# A nanobody against a charged helix and its neighboring strand

How does a protein grip a surface that is comfortable in water? Our site, on an SCP2 domain-containing protein from Nematocera, was a helix and a neighboring strand where lysines, an arginine and a glutamate surrounded a few nonpolar side chains. A binder had to cover the greasy patches while offering the polar groups something in return for the water they lost.

The target sequence: MSFKSDAIIEKIKVRLTKIDPNNRQVEHVYKFNITVGGKVAKTWVLDLKNVKVFEGDSPDVECSVTVSDEDFFAMGSGTLSTKDALAQDKIDVDGNLELVGKLAPFVSSL

The starting nanobody, 122 residues long: QVQLVETGGGLVQAGGSLRLSCAASGNTSSIDLYGWYRQAPGKQRELVAAIASLGVADYADSVQGRFTISRDNAKNAVYLQMNSLTPEDTAVYFCNAIRGLSYRGGGSDDYWGQGTQVTVSS

The predicted pose of the binder on its target:
């Protein structure tokens, strides 16, 4: 089974090469639990402190977001905003909710 | 360890084309990203293009539409097709490989080739 979200992770990998170490917009650690049929099927860590993205977990995660494969793809493709995803209960946030807002510019630049 | 060797540089007239190749050898199976960077005299090294393992690519604004990055995973090779060249494209071009972007570890591993000179004459 392929995940639509994998294409977004590819975009993130490429975007990480464009991060200017002297002009950082966000330096936090996020976890994304990707669901299929309501069940977590894959988990990614986006570590913007160390400029990495990897499958799995980390003790350094500050904000955990649970989202369907389709909705993660829509957010990374620019067809679903973070604001609308929150308003429509398409993402479930555990941890510091303020950090979701801080991630929005990074997501919109994908 | 990963070793990168660039070929295909040279002298070309404005409006011309060149194709750069980068051969990767060693432990290449865990490379997350290949890229091409360039450095002109007196300038900082800048990203030209990058491509991830599933083929998603991106480009610097200055080369968008003129340059195409591609990869052949079976050959461990990365290419940069450069069309409509201008004197502003004159630089040493470096192949880059990054391991560890998609894997939890200490530091990421950046590997660089020695570079190949591209000179575009007017």
């Amino acid at each position: 089974m392929s995940f639509k979200s994998d294409a977004i992770i590819e975009k993130i990998k490429v975007r990480l090469t464009k991060i200017d170490p002297n002009n950082r917009q966000v330096e936090h650690v996020y976890k994304f639990n990707i669901t299929v049929g309501g069940k977590v099927a894959k988990t990614w860590v986006l570590d913007l402190k160390n400029v990495k993205v990897f499958e799995g977990d980390s003790p350094d995660v500050e904000c955990s977001v649970t989202v369907s494969d389709e909705d993660f793809f829509a957010m990374g493709s620019g067809t679903l905003s973070t604001k609308d995803a929150l308003a429509q209960d398409k993402i479930d946030v555990d941890g510091n909710l303020e950090l979701v807002g801080k991630l929005a510019p990074f997501v919109s630049s994908l | 360890q990963v070793q990168l060797v660039e070929t295909g540089g040279g002298l070309v007239q404005a409006g011309g084309s060149l194709r750069l190749s980068c051969a990767a050898s060693g432990n290449t199976s865990s490379i997350d990203l290949y890229g091409w960077y360039r450095q002109a005299p007196g300038k900082q090294r800048e990203l030209v293009a990058a491509i991830a393992s599933l083929g998603v690519a991106d480009y610097a604004d200055s080369v968008q539409g003129r340059f195409t990055i591609s990869r052949d995973n079976a050959k461990n090779a990365v290419y940069l097709q450069m069309n409509s060249l201008t004197p502003e494209d004159t630089a040493v071009y470096f192949c880059n490989a990054i391991r560890g972007l998609s894997y939890r570890g200490g530091g990421s591993d950046d590997y660089w080739g020695q570079g190949t000179q591209v000179t575009v004459s007017s």

Every verdict on binding here came from a prediction, and the structures too were computed rather than measured. Numbering runs sequentially along each chain, without an antibody scheme. In each round, a script mutated the best nanobody so far, which I'll call the parent sequence.

At the outset, the nanobody's CDR1 and CDR2 loops lay along the target helix from E10 to K18, while CDR3 met the target strand around K52 to F54.

## The strand and the helix beside it

Round 1 made G106→S in CDR3, where the glycine backbone had hydrogen-bonded to target K52. The mutation boosted predicted affinity for the target and was carried forward. The serine only grazed target N50 and K52, but the binder's G107 picked up a backbone hydrogen bond to K52, so the benefit may have come from a rearranged loop.

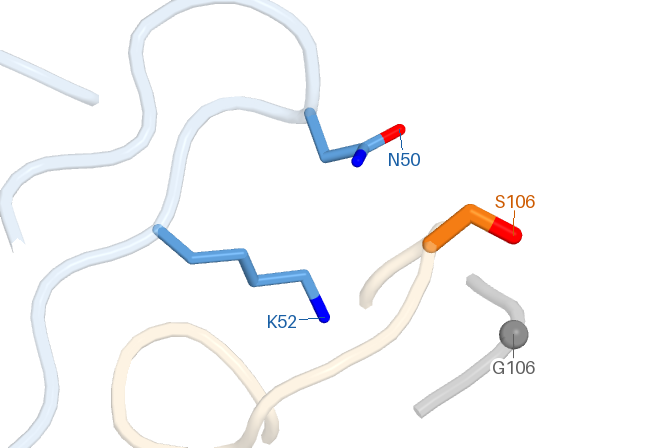
G106→S near target N50 and K52, with the old binder laid onto the new pose and, as in all close-ups, the old residue gray, the new one orange and the target blue. The close-ups each come from a single predicted structure, whose polar contacts are dashed; the text counts only contacts that most of the models share.

Round 2 combined L54→I, G55→I and D58→G in CDR2. The backbones of L54 and G55 had hydrogen-bonded to target E10, while D58 had rested on target V14 and paired with K18. I'd call this set a heavy loser for predicted binding, and it was dropped. The binder could no longer be placed reliably. Crowding near E10 and the lost salt bridge were both plausible causes.

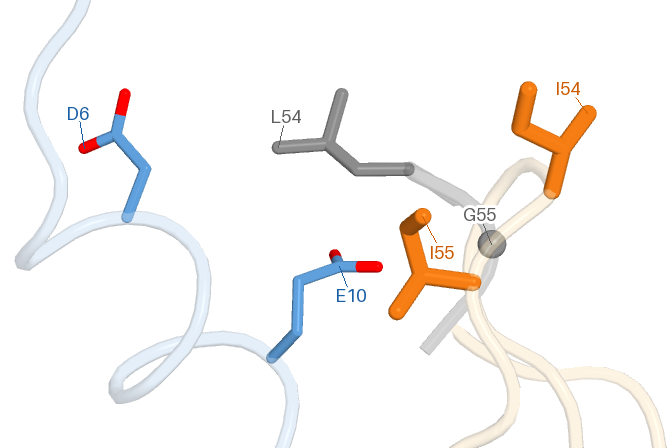
G55→I and L54→I near target D6 and E10, with the variant laid onto the earlier pose.

## CDR3 along the strand

Round 3 brought L101→P and R104→G. L101 had shared a backbone hydrogen bond with target V53, and R104 had touched target F54 and bonded to the backbone of target D57. On this prediction, the pair would make binding stronger, and both entered the parent sequence.

The pose shifted. P101 kept the V53 bond and settled against target K52 and F54, while G104 brushed target L16 and V51. The binder's D32 and L47 gained packing on target K13 and T17, respectively, although its G100 and G107 lost their bonds to K52. Proline may have stiffened the loop while glycine let it turn, but neither was tested alone.

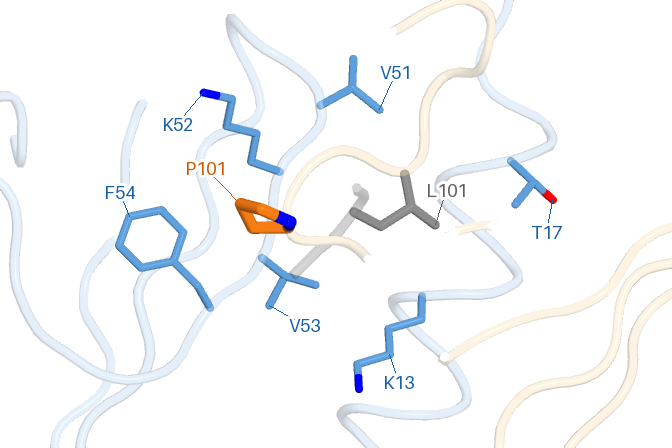
L101→P with target K52, V53 and F54 among the surrounding residues.

Round 4 tried S102→T, at a serine that had only skimmed target V51 and K52. With this mutation, what we saw in the model was steady binding, and the parent sequence stayed as it was. Threonine lightly touched the same residues and target N50, so its extra methyl apparently found little to do.

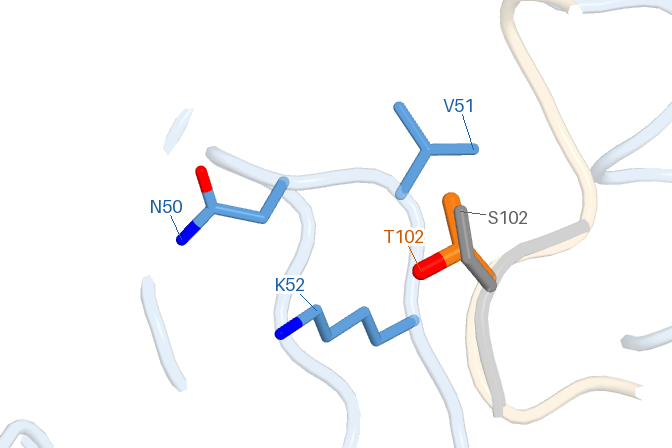
S102→T beside target N50, V51 and K52.

Round 5 joined Y34→M, S53→R and S102→T. Y34 had no consistent target contact, S53 had bonded to target E10 through both backbone and side chain, and S102 had skimmed the strand. These mutations raised predicted affinity, and all three were kept.

M34 made no lasting contact, R53 retained only the backbone bond, T102 stayed peripheral, and the binder's L33 lost its packing on target T17. The contacts did not explain the gain. Since S102→T alone had been neutral, I'd suspect position 34, position 53 or the combination.

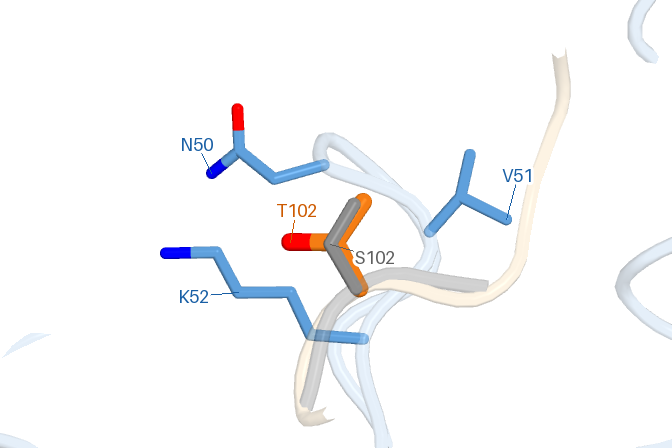
S102→T, one of this round's mutations, near target N50, V51 and K52.

## CDR2 on the helix, CDR3 alongside

Round 6 made A52→S, R53→S and G104→Y. A52 had packed against target E10, the R53 backbone had bonded to it, and G104 had brushed target L16, T17 and V51. I'd call the trio a loser for predicted binding, by a wide margin.

S52 gained a hydrogen bond to E10 and Y104 leaned on V51. However, the binder's backbone at 53 and 54 let go of E10, and its D32 and A50 lost packing on the helix. The new contacts seemed a poor trade for a well-seated CDR2.

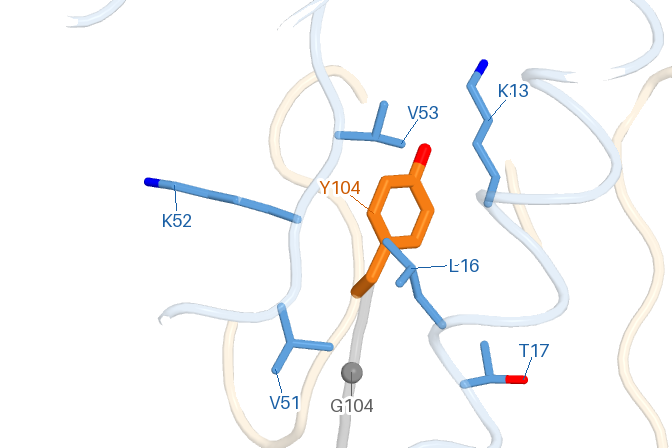
G104→Y amid target residues including L16, T17 and V51.

Round 7 tested D58→G alone. In the parent sequence, this aspartate had packed against target V14 and K18 and formed salt bridges with R15 and K18. On this prediction, the mutation would make binding far weaker. Glycine hardly reached V14, and the binder's L33 and A50 lost packing on target K13 and V14, respectively. A carboxylate held by neighboring positive charges had probably anchored this end of the interface, and its loss may also account for much of round 2.

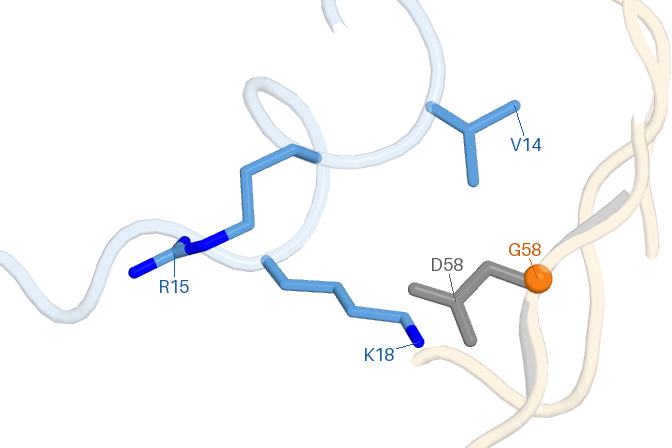
D58→G facing target V14, R15 and K18.

Round 8 combined T28→N, R53→S and T102→Y. T28 had no regular partner, the R53 backbone had bonded to target E10, and T102 had grazed target N50 through K52. Once these were introduced, what we saw was looser predicted binding.

N28 stayed unengaged, S53 added a side-chain bond to E10, and Y102 lay against N50 and K52, hydrogen-bonding to the lysine. Yet the binder's L33, L47 and D58 each lost some packing on the helix. Perhaps gains on the strand came at the helix's expense.

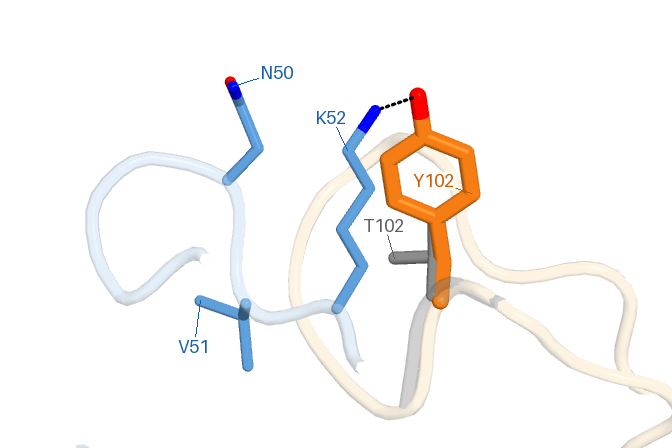
T102→Y beside target N50, V51 and K52.

## Around target E10 and K13

Round 9 introduced L33→F, R53→D and Y103→D. L33 had covered target K13 and V14, and R53 had bonded to E10. Y103 had nestled among target K13, L16 and V53, with its backbone paired to that of V51. The mutations severely compromised predicted affinity, and no dependable pose emerged. An acid near E10, a lost aromatic ring or extra bulk at binder position 33 could each have contributed.

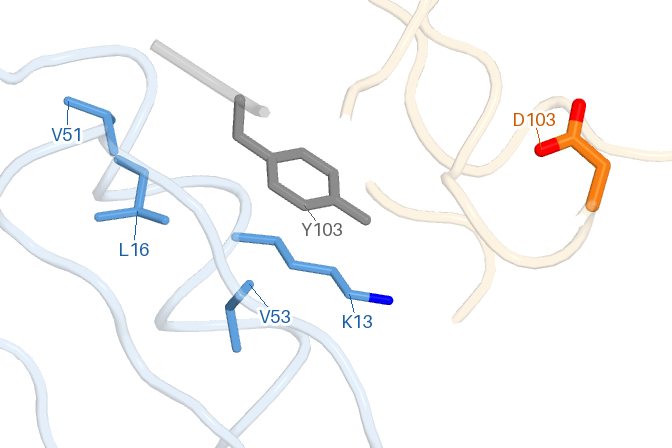
Y103→D near target K13, L16, V51 and V53, with the variant laid onto the earlier pose.

Round 10 paired D32→H with R53→Y. D32 had packed and formed a salt bridge with target K13, while sitting near the like-charged E10, the partner of the R53 backbone. I'd call this pair a loser for modelled binding. Y53 kept the backbone bond, but H32 scarcely met K13, and the binder's L33, L47 and A50 lost helix contacts. Losing the salt bridge probably cost more than relieving the repulsion saved.

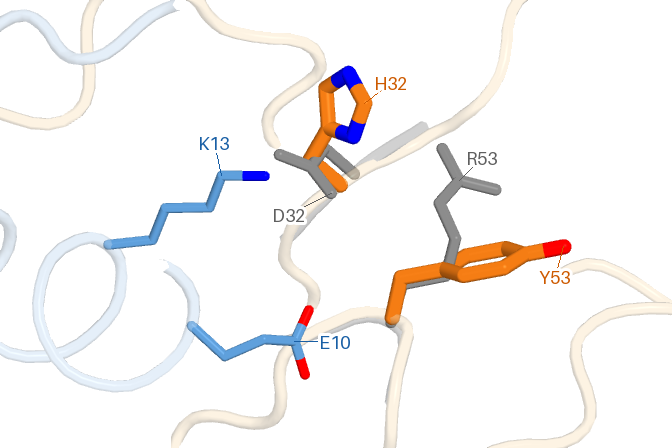
D32→H and R53→Y beside target E10 and K13.

Round 11 made L54→I and T102→K. L54 had held target E10 through packing and a backbone bond, and T102 had lain lightly by target K52. On this prediction, binding would become much weaker. There was no trustworthy pose to inspect. Isoleucine branches close to the backbone and might have distorted CDR2, or the new lysine might have repelled K52.

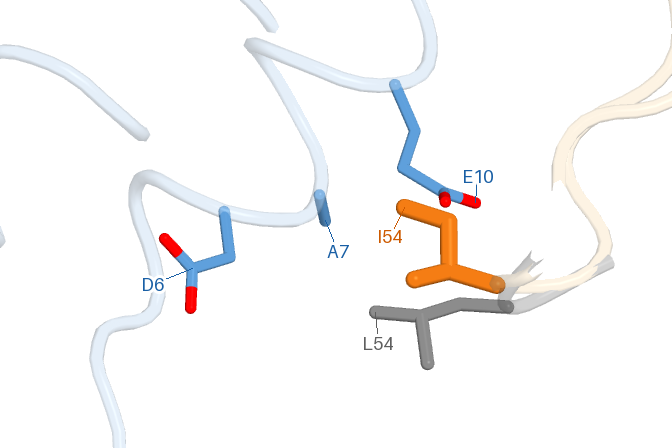
L54→I near target D6, A7 and E10, with the variant laid onto the earlier pose.

Round 12 made only D32→Y, replacing the salt-bridge partner of target K13. With tyrosine there, what we saw in the computation was far looser binding, and the binder's placement became uncertain. This tied the effect to position 32, although it could not separate the missing charge from the added bulk.

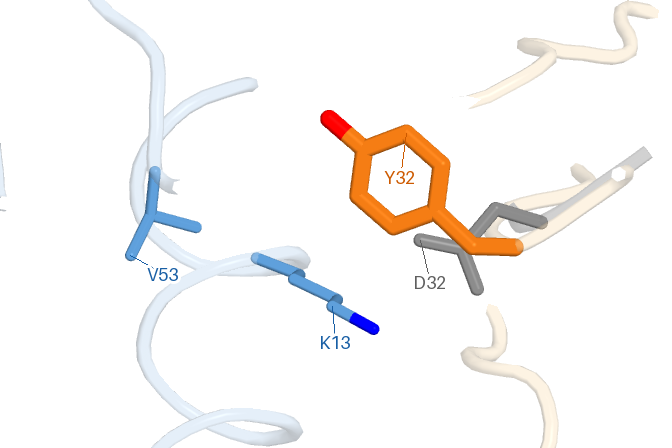
D32→Y with target K13 and V53.

Round 13 brought D32→E, L54→N and Y59→Q. D32 had paired with target K13, L54 had held E10, and the Y59 backbone had bonded to target K18. These mutations sharply cut predicted affinity and left no reliable pose. Keeping a negative charge at 32 was not enough in this company. Glutamate's extra length may have mattered, but so may either of the other changes.

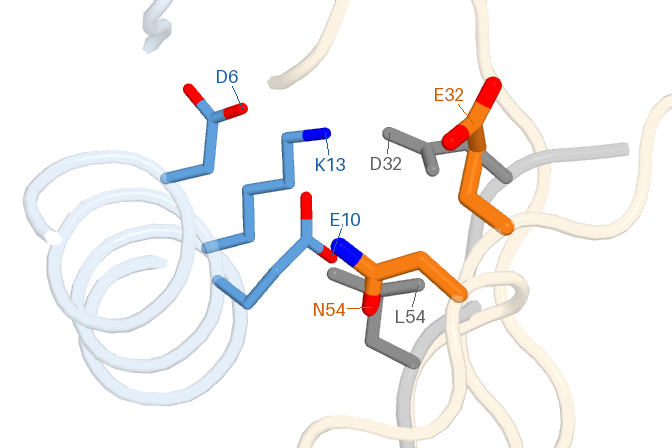
D32→E and L54→N with target D6, E10 and K13.

## Between helix and strand

Round 14 tested Y103→R, at the tyrosine that had spanned target K13 and L16 on the helix and V51 and V53 on the strand. I'd call it a loser for predicted binding. Arginine found no lasting contact, the binder's P101 lost its backbone bond to V53, and its L47 and A50 lost helix packing. An aromatic ring likely suited this largely nonpolar patch better than a positive charge beside K13.

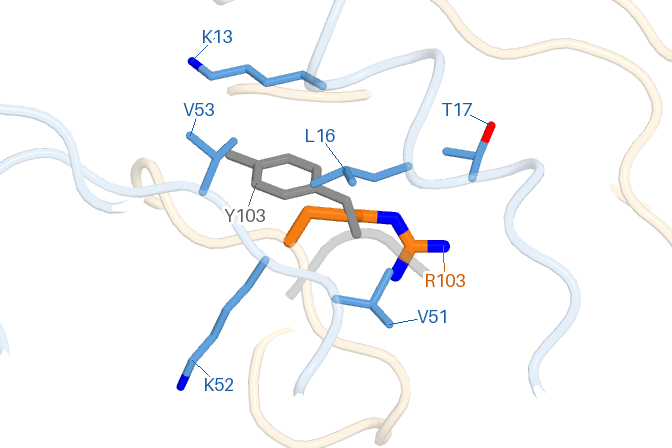
Y103→R among target residues including K13, L16, V51 and V53.

## Along the helix from K18 to E10

Round 15 made Y59→F, where the tyrosine had bonded to target K18 through its backbone. On this prediction, binding would be essentially no different, and the parent sequence kept its tyrosine. Phenylalanine made the same bond, suggesting that the hydroxyl was dispensable.

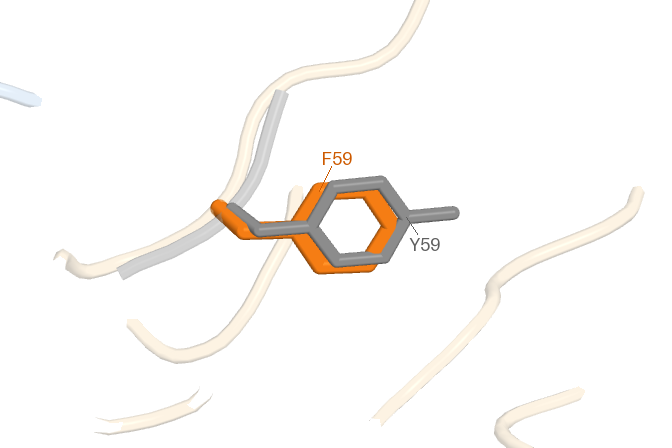
Y59→F, with no target residue close enough to be drawn.

Round 16 combined A57→R and Y59→R. A57 had just grazed target V14, and Y59 had made that backbone bond to K18. With both arginines in, what we saw was looser modelled binding. Both contacts survived, but the binder's L33, A50 and D58 all lost their packing on V14. Added positive charge may have sat poorly near this basic helix.

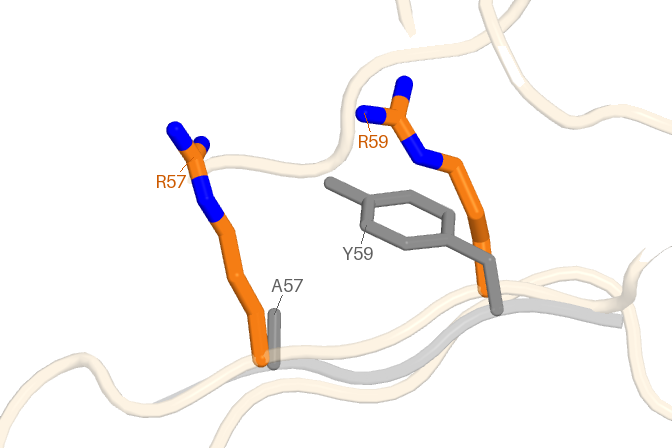
Y59→R and A57→R, with no target residue near enough to be drawn.

Round 17 made D32→I, I51→V and A52→S. D32 had paired with target K13, I51 had brushed V14, and A52 had rested against E10. The mutations greatly compromised predicted affinity, and no convincing pose remained. Loss of the salt bridge was a reasonable suspect, though A52→S had also been part of the large drop in round 6.

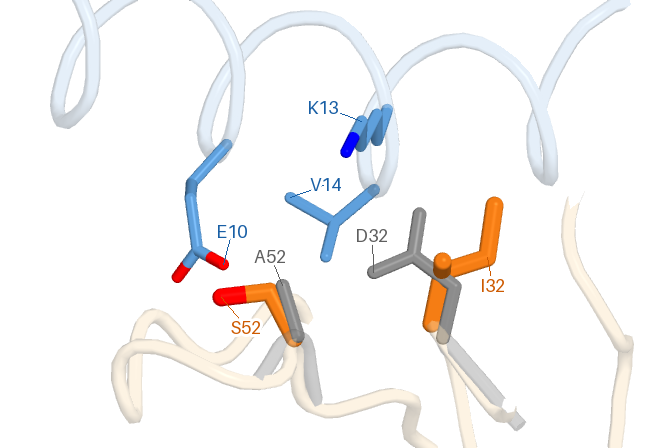
D32→I and A52→S near target E10, K13 and V14, with the variant laid onto the earlier pose.

## The whole interface

The best design was the one from round 5, carrying Y34→M, S53→R, L101→P, S102→T, R104→G and G106→S. Its predicted binding was far better than that of the start, and its interface was modelled with confidence.

Its sequence: QVQLVETGGGLVQAGGSLRLSCAASGNTSSIDLMGWYRQAPGKQRELVAAIARLGVADYADSVQGRFTISRDNAKNAVYLQMNSLTPEDTAVYFCNAIRGPTYGGSGSDDYWGQGTQVTVSS

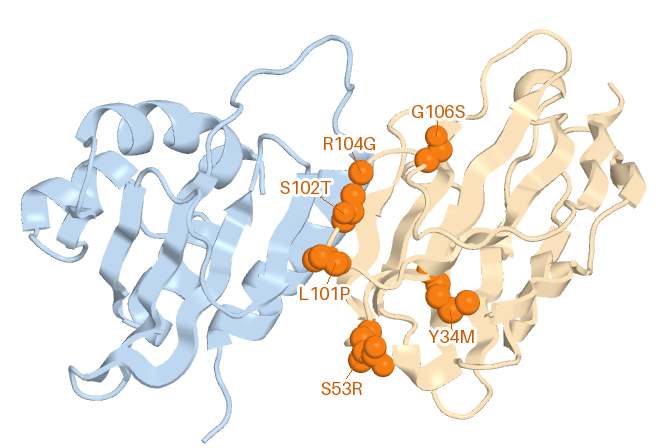
The whole final complex, with the target pale blue, the binder pale orange and side chains that differ from the start as orange spheres.

So what did this target want? The predictions favored aspartates at binder positions 32 and 58, the first facing target K13 and the second R15 and K18. They also favored tyrosine at binder position 103, bridging helix and strand. Single mutations supported each of these choices.

Less directly, they favored nonpolar side chains against the helix, at the binder's L33, L47, A50, A52, L54 and V56, and backbone hydrogen bonds from 53 and 54 to target E10. In CDR3, proline at 101 with glycine at 104 suited a loop whose backbone paired with target V51 and V53. Position 102 accepted serine or threonine, and 59 tyrosine or phenylalanine.

The predictions argued against giving up either aspartate, and against arginine at 103 or at 57 and 59 together. They also disfavored combinations with bulky CDR3 residues that gained contacts on the strand while the binder lost its packing along the helix.